The target was an HTH arsR-type domain-containing protein from bacteria.

Target sequence: MEQQALQFKALGDLTRLRLAALLAVNGETCVCHLARALGEPDYKISRHLTVLRSAGLVEARRQGTWMHYRLSSAQSDFDQRLREFLREALEGLPVVREDLERMLAKCCEVK

Starting nanobody, numbered sequentially along the chain: QVQLQESGGGLVQPGGSLRLSCAASGSISSFNNMGWYRQTPGNQRELVATIFSSGLPLYADSLKGRFTISRENAENTVYLQMNSLKPEDTAIYYCKYQELTEDGRAEEYWGQGTQVTVSS

Predicted starting complex, target first:
């Protein structure tokens, strides 16, 4: 139960809840796109992501010049249900829809 | 591997309509999002519409009301109905398929693009 309590404390913040929702809906995302989605500076987003990472909710990896974040792999039924909740319950909320619109508005994919 | 087949582009007069389609085939994940982006020369690809695995659509603000995205679940095919077309809608339209892997990564696949030209 201690890890679950830490995870709920980490999600008990509007910014971190929005970040978790975006990762649940979009999957692995670079910090720059998350910052664009929320309209916040990269350093503020990185700080919030560190709190989520410390709670075991997200994982980071470097890809090229940017840090990328994703929800941690589900290790239990609780993890799976939490991921489903973040995706299914929050995707339709106005603030998350606005975040998604800003995040997805322009694509830098080059090939 | 996912392959995307786009169709429905072409030349149309202002005020006209076109319907784009994109069919995904290959190793299709049960969780995927599909949508359309468009690109003009010298600019980044910009969102037109996407439809999430839930069926929830998302549109670029400037396009709301004129374009409708829909999805045929059994065929992994997405459609974009474009009405009241304007010259500024002239662009290459790209289908995007995105899936989430079990470890939380996102894999993106892009179509080759289809030209839409709105000109009198």
């Amino acid at each position: 139960m201690e890890q679950q309590a830490l995870q709920f404390k980490a999600l008990g913040d509007l910014t971190r809840l929005r970040l978790a929702a975006l990762l649940a809906v979009n999957g692995e995302t670079c910090v720059c796109h998350l910052a664009r989605a929320l309209g916040e500076p990269d350093y503020k987003i990185s700080r919030h992501l560190t709190v989520l990472r410390s709670a075991g909710l997200v994982e980071a990896r470097r890809q090229g010049t940017w840090m990328h974040y994703r929800l941690s792999s589900a290790q239990s039924d609780f993890d799976q249900r939490l991921r489903e909740f973040l995706r299914e319950a929050l995707e339709g909320l106005p603030v998350v829809r606005e975040d998604l619109e800003r995040m997805l508005a322009k694509c830098c994919e080059v090939k | 591997q996912v392959q995307l087949q786009e169709s429905g582009g072409g030349l149309v007069q202002p005020g006209g309509s076109l319907r784009l389609s994109c069919a995904a085939s290959g190793s299709i994940s049960s969780f995927n999002n599909m949508g359309w982006y468009r690109q003009t020369p010298g600019n980044q690809r910009e969102l037109v519409a996407t439809i999430f695995s839930s069926g929830l659509p998302l549109y670029a603000d400037s396009l709301k009301g004129r374009f409708t995205i829909s999805r045929e679940n059994a065929e992994n095919t997405v459609y974009l109905q474009m009405n009241s077309l304007k010259p500024e809608d002239t662009a290459i339209y790209y289908c995007k398929y995105q899936e989430l892997t079990e470890d939380g990564r996102a894999e993106e696949y892009w179509g080759q693009g289809t030209q839409v030209t709105v000109s009198s």

All structures and binding effects here are computed predictions that only experiments could confirm.

## Mutant 1: F31R

The binder's Phe31, in CDR1, lay against the target's Arg87. Replacing it with arginine was predicted to stabilize the complex, and this mutant became the baseline. Arg31 sat near the like-charged Arg87, which would normally be unfavorable, so the contacts did not explain the gain.

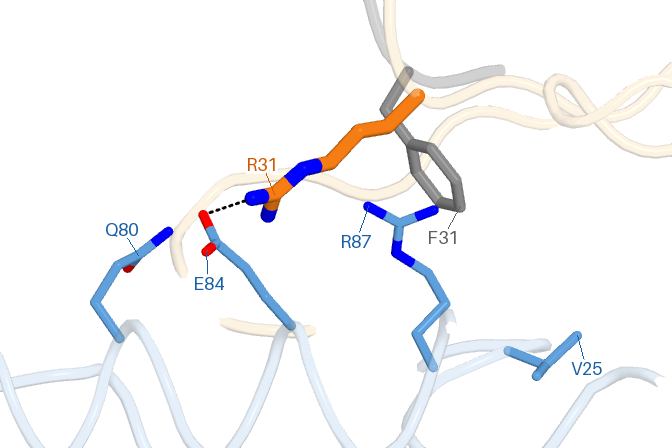
F31R near the target's Val25, Gln80, Glu84 and Arg87, with the old side chain gray, the new one orange and target residues blue. These views use one predicted model apiece and draw its polar contacts as dashes; the text follows the consensus of the predictions, so the two can differ.

## Mutant 2: S54N

Ser54, in the binder's CDR2, formed a hydrogen bond with the target's Glu91. Asparagine here was predicted to destabilize the complex, and serine stayed. Asn54 still bonded to Glu91, so the cost may have come from fitting a larger group into a space suited to a hydroxyl.

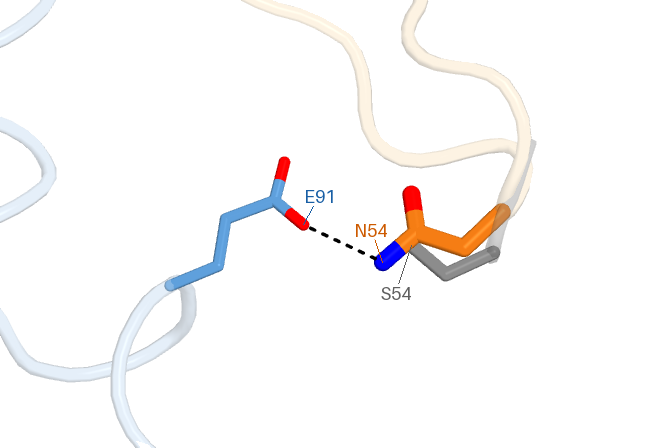
S54N beside the target's Glu91.

## Mutant 3: S54L

The same serine, partner to the target's Glu91, was next changed to leucine. The prediction was a strong destabilization, and the baseline stood. The mutant could not be placed reliably on the target. Leucine is bulkier than serine and cannot donate a side-chain hydrogen bond, probably a poor combination beside a carboxylate.

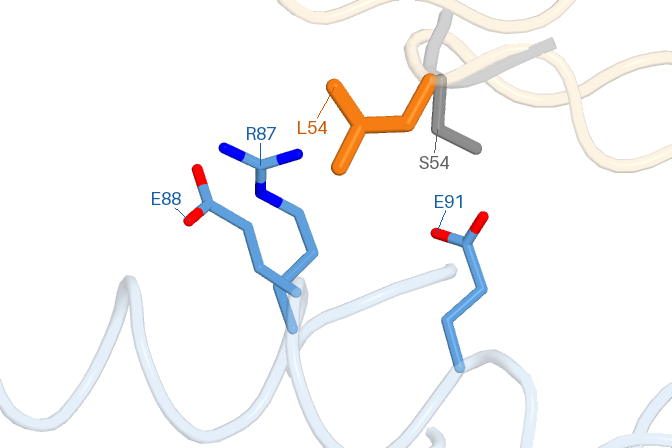
S54L laid onto the baseline pose, with the target's Arg87, Glu88 and Glu91.

## Mutant 4: Q98R/R105Y

In the binder's CDR3, Gln98 hydrogen-bonded to the side chain and backbone of the target's Asn26, while Arg105 lay against the target's like-charged Arg61 and Arg70. Together, the replacements were predicted to stabilize the complex greatly, and both entered the baseline.

Arg98 kept the Asn26 bonds, pressed against that residue and also reached the target's Glu28 backbone. Tyr105 rested against Glu28, Arg61 and Arg70, hydrogen-bonding to the last. Longer reach at 98 and relief of repulsion at 105 may both have helped, but their shares could not be separated.

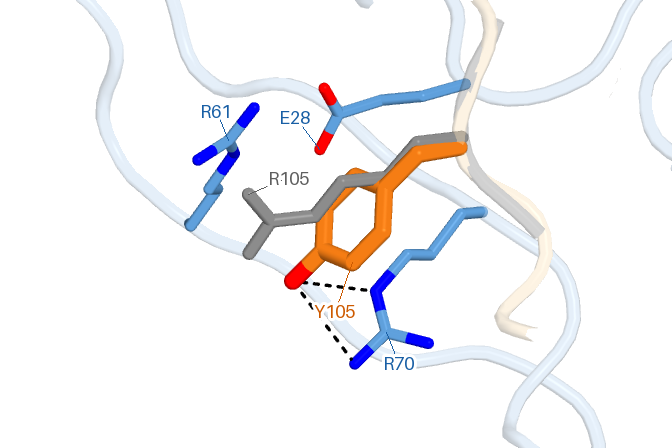
R105Y among the target's Glu28, Arg61 and Arg70.

## Mutant 5: L58W

The binder's Leu58, in CDR2, nestled against Arg97, Leu100 and Glu101 of a target helix. Tryptophan was predicted to destabilize the complex severely and was not kept. No dependable binding arrangement emerged, perhaps because the rigid indole was too large for the space leucine filled.

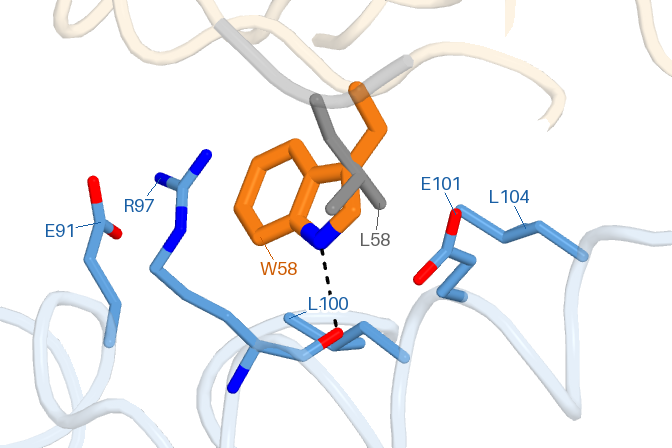
L58W with the target's Glu91, Arg97, Leu100, Glu101 and Leu104.

## Mutant 6: R31Y/Y105D

The binder's Arg31 was near the target's Arg87, and its Tyr105 covered the target's Glu28, Arg61 and Arg70. A large destabilization was predicted for this pair, leaving the baseline unchanged.

Tyr31 touched Arg87 and hydrogen-bonded to the target's Glu91. Asp105 formed a salt bridge with Arg70, but gave up the ring's packing and brought negative charge close to Glu28. That trade may have been costly, although neither replacement was tested alone.

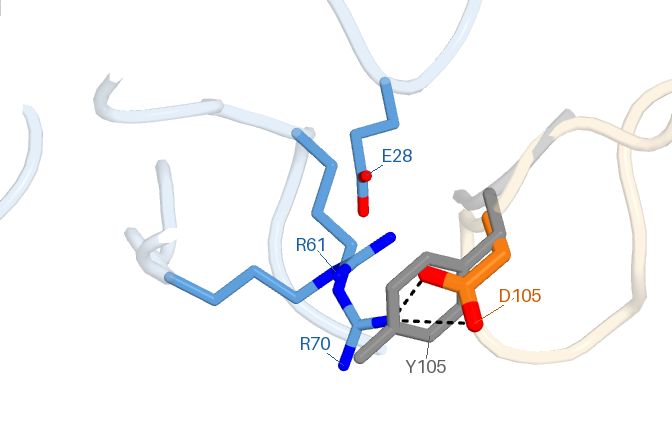
Y105D with the target's Glu28, Arg61 and Arg70.

## Mutant 7: Y105N

This time only the binder's Tyr105 changed, with its packing against the target's Glu28, Arg61 and Arg70 and its hydrogen bond to Arg70. Asparagine was predicted to destabilize the complex sharply, so tyrosine remained. Asn105 merely grazed those residues. Since it carried no charge, the loss suggested that this site needed the ring's breadth and reach.

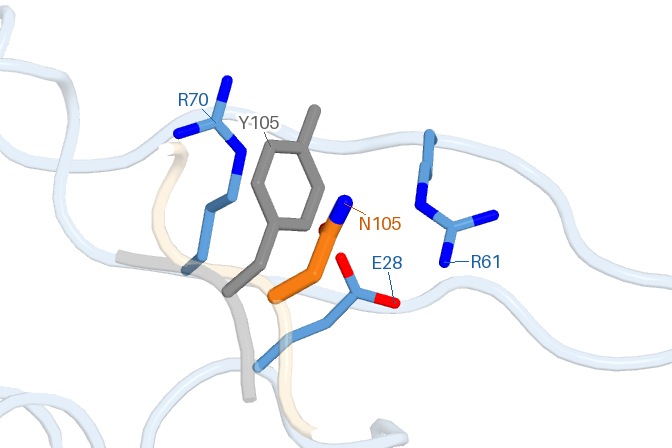
Y105N facing the target's Glu28, Arg61 and Arg70.

## Mutant 8: R31K/L56F/L58K/Y105N

The binder's Arg31 neighbored the target's Arg87, and its Tyr105 covered the patch around the target's Arg70. In CDR2, Leu56 touched the target's Glu91 and Arg97, and Leu58 the target's Arg97, Leu100 and Glu101. The combination was predicted to be strongly destabilizing and was discarded.

Its position on the target was too uncertain to read contacts from. Y105N had already been costly alone, so little could be inferred about the other replacements.

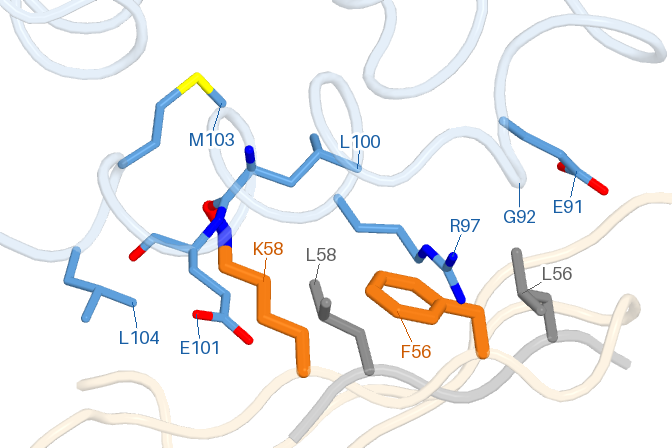
L56F and L58K near the target's Glu91, Arg97, Leu100, Glu101 and Leu104.

## Mutant 9: F52Y

Phe52, in the binder's CDR2, sat against the target's Val25, Glu91 and Leu100. Adding a hydroxyl was predicted to destabilize the complex, and phenylalanine was retained. Tyr52 held on only to Val25, and the binder's Pro57 and Asp61 lost their backbone hydrogen bonds to the target's Arg97 and Glu101. Accommodating the hydroxyl in this partly nonpolar site may have shifted the neighboring segment.

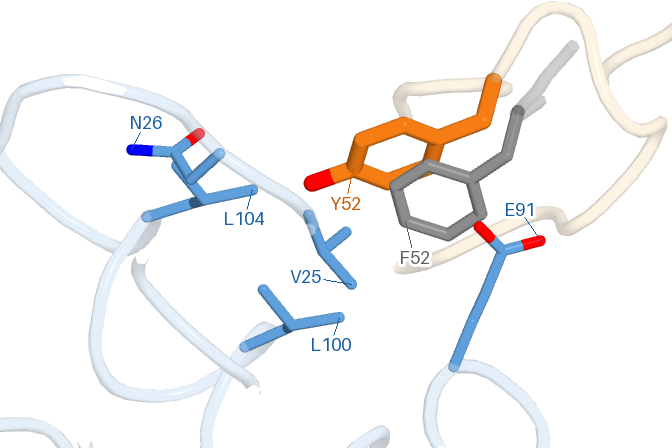
F52Y among the target's Val25, Asn26, Glu91, Leu100 and Leu104.

## Mutant 10: A106N

The binder's Ala106, in CDR3, only brushed the target's Asn26, Gly27 and Glu28. The asparagine mutant was predicted to destabilize the complex and was set aside.

Asn106 hydrogen-bonded to the backbone of Asn26 and Glu28, and the binder's Arg31 gained a salt bridge with the target's Glu84. However, the binder's Arg98 no longer pressed against Asn26. The new bonds may not have repaid that disturbance and the cost of stripping water from an amide.

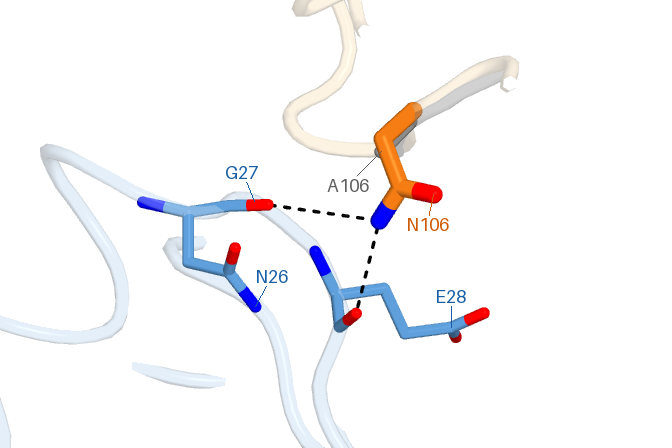
A106N beside the target's Asn26, Gly27 and Glu28.

## Mutant 11: L100I

Leu100, in the binder's CDR3, rested on the target's Asn26 and Gly27. Its isomer isoleucine was predicted to stabilize the complex and joined the baseline. Ile100 touched the same residues, while the binder's Arg31 gained a hydrogen bond to the target's Ala24 backbone. Branching closer to the main chain may have steadied the loop or improved its fit.

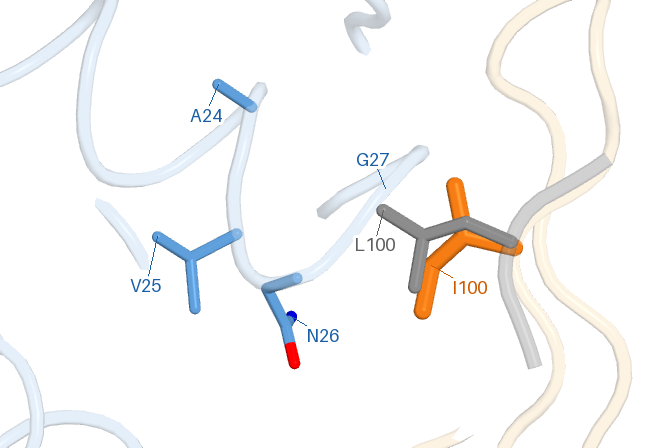
L100I against the target's Ala24, Val25, Asn26 and Gly27.

## Mutant 12: N33Q/G104N/E107Y/E108D

The binder's Asn33, in CDR1, hydrogen-bonded to the target's Val25 backbone. In CDR3, Gly104 paired backbone to backbone with the target's Glu28, while Glu107 and Glu108 made no lasting contact. This set was predicted to stabilize the complex, and all of it was carried forward.

Gln33 kept the Val25 bond and added one to the target's Asn26. Asn104 preserved the Glu28 pairing, touched the target's Leu71 and bonded to its backbone. Tyr107 skimmed the target's Arg61, and Asp108 remained free. The new contacts pointed to positions 33 and 104, though no single replacement could be credited.

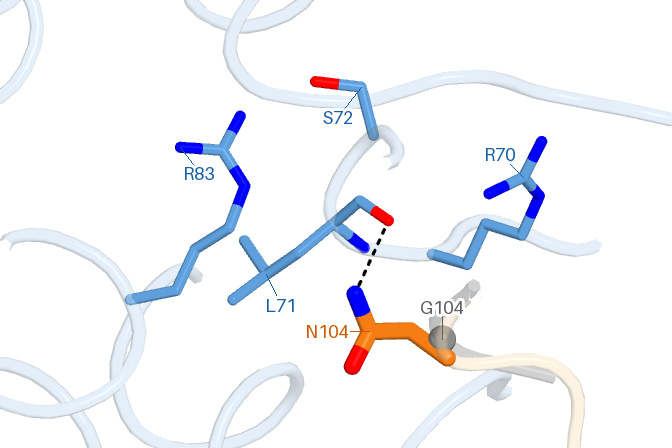
G104N near the target's Arg70, Leu71, Ser72 and Arg83.

## Mutant 13: F52Y/L58I

The binder's Phe52 now contacted the target's Val25, Glu91, Leu100 and Leu104, and its Leu58 the target's Leu100 and Glu101. Predicted stability was essentially unchanged by the pair, and the baseline stood.

Tyr52 left Glu91 and Leu104 but hydrogen-bonded to the target's Asn26, while Ile58 extended to Leu104. The binder's Gln33 lost its bonds to Val25 and Asn26, and its Lys64 gained a salt bridge with Glu101. Gains and losses apparently balanced. Either Ile58 or the newer baseline might have offset the earlier cost of F52Y.

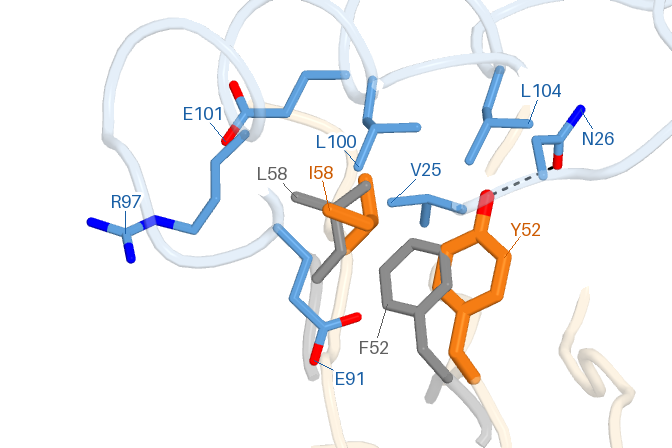
F52Y and L58I with the target's Val25, Asn26, Glu91, Leu100, Glu101 and Leu104.

## Mutant 14: Q33I/L56K/I100N/N104H

The binder's Gln33 bonded to the target's Val25 and Asn26, and its Leu56 touched the target's Glu91. Ile100 covered the target's Asn26 and Gly27, and Asn104 engaged the target's Glu28 and Leu71. These replacements were predicted to destabilize the complex substantially, and none was kept.

Ile33 touched Asn26 without hydrogen bonding, Lys56 lay against Glu91 without a salt bridge, and Asn100 traded packing for bonds to the Val25 and Gly27 backbone. His104 had no persistent contact. The losses at 33 and 104 were plausible causes, but neither was isolated.

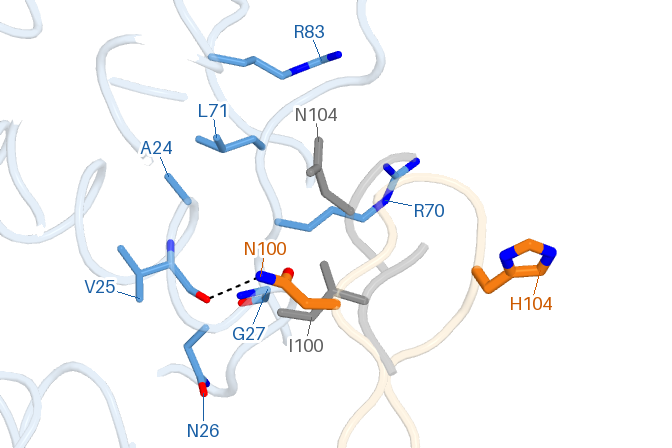
I100N and N104H near the target's Val25, Asn26, Gly27, Arg70 and Leu71.

## Mutant 15: N104Y

The binder's Asn104 paired with the target's Glu28 through its backbone, and both touched and hydrogen-bonded to the target's Leu71. Tyrosine was predicted to leave stability about the same, so asparagine stayed. Tyr104 kept the backbone pairing and lay against Leu71 and the target's Arg83. The added packing may have made up for the lost bond to Leu71.

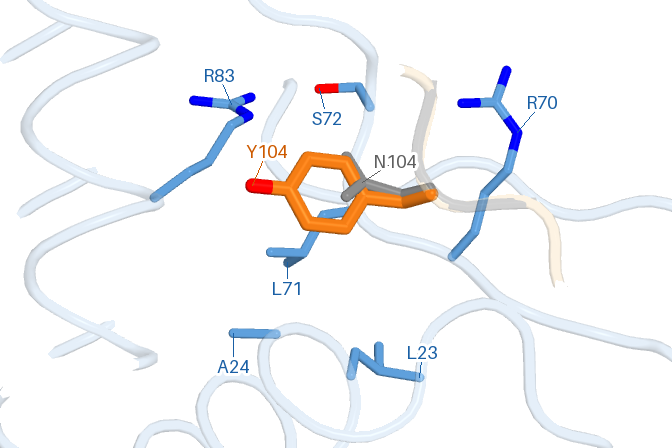
N104Y among the target's Arg70, Leu71, Ser72 and Arg83.

## Mutant 16: R31S/P57G/I100L/Y105V

The binder's Arg31 bonded to the target's Ala24 backbone and touched its Arg87, while the backbone of Pro57, in CDR2, bonded to the target's Arg97. Ile100 rested on the target's Asn26 and Gly27, and Tyr105 on the target's Arg61 and Arg70. A large predicted destabilization left the baseline in place.

Gly57 and Leu100 kept their predecessors' contacts, but Ser31 fell away from the target and Val105 touched only Arg70, without a hydrogen bond. Shrinking position 105 and undoing L100I both fitted earlier trends, although the loss could not be apportioned.

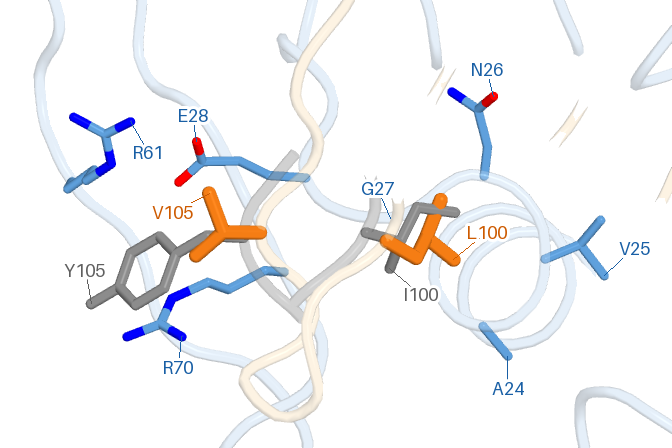
I100L and Y105V with the target's Asn26, Gly27, Glu28, Arg61 and Arg70.

## Mutant 17: L56E/R98E

The binder's Leu56 lay against the target's Glu91, and its Arg98 bonded to the target's Asn26 and the Glu28 backbone. Glutamate at both sites was predicted to destabilize the complex heavily, and the mutant was dropped. It had no well-defined placement on the target. Each new carboxylate would probably have sat near a target glutamate, and Glu98 could not donate arginine's hydrogen bonds, so either replacement might have been responsible.

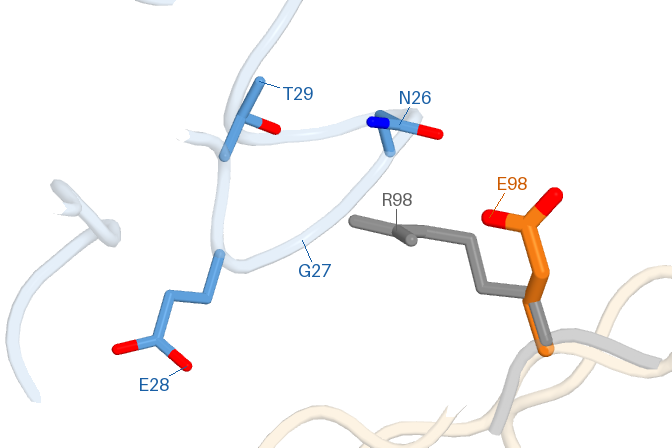
R98E laid onto the baseline pose, with the target's Asn26, Gly27, Glu28 and Thr29.

## The resulting design

The best design was mutant 12, carrying F31R/N33Q/Q98R/L100I/G104N/R105Y/E107Y/E108D. Its interface was modelled with confidence, and its complex was predicted to be far more stable than the starting one.

Final sequence: QVQLQESGGGLVQPGGSLRLSCAASGSISSRNQMGWYRQTPGNQRELVATIFSSGLPLYADSLKGRFTISRENAENTVYLQMNSLKPEDTAIYYCKYREITEDNYAYDYWGQGTQVTVSS

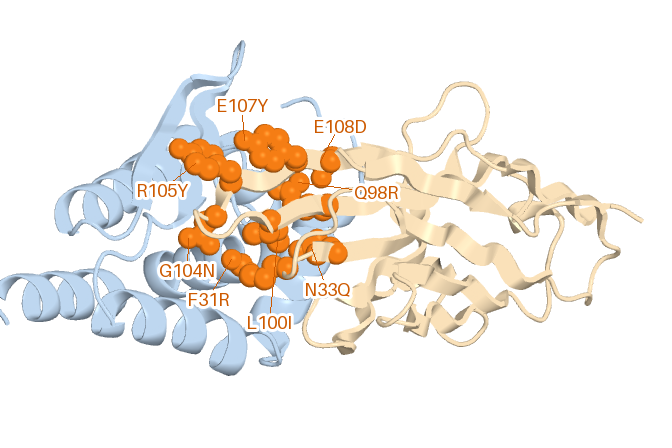
The final complex, with the target pale blue, the binder pale orange and side chains that differ from the start as orange spheres.

## What the predictions favored

Along the target's Ala24 to Glu28, the predictions favored long hydrogen-bond donors, as in the binder's Arg31, Gln33 and Arg98, with isoleucine at 100 and a small alanine at 106. The target's Arg61 and Arg70 were best met by the broad ring and hydroxyl of Tyr105. Binder position 104 accepted asparagine or tyrosine, both of which preserved the backbone pairing with Glu28.

Around the target's Glu91 to Leu104, the preference was for a small hydroxyl at binder position 54 and nonpolar side chains such as Phe52, Leu56 and Leu58. The framework's Tyr37, Arg45, Leu47 and Trp110 held the target's Leu104 to Cys107 region, but were never varied.

The predictions argued against enlarging binder positions 54 or 58, shrinking 105, and placing acidic side chains near the target's glutamates, although the last was tested only in combinations. Extra hydrogen bonds were not enough in themselves, and the favored designs added them while preserving the surrounding packing.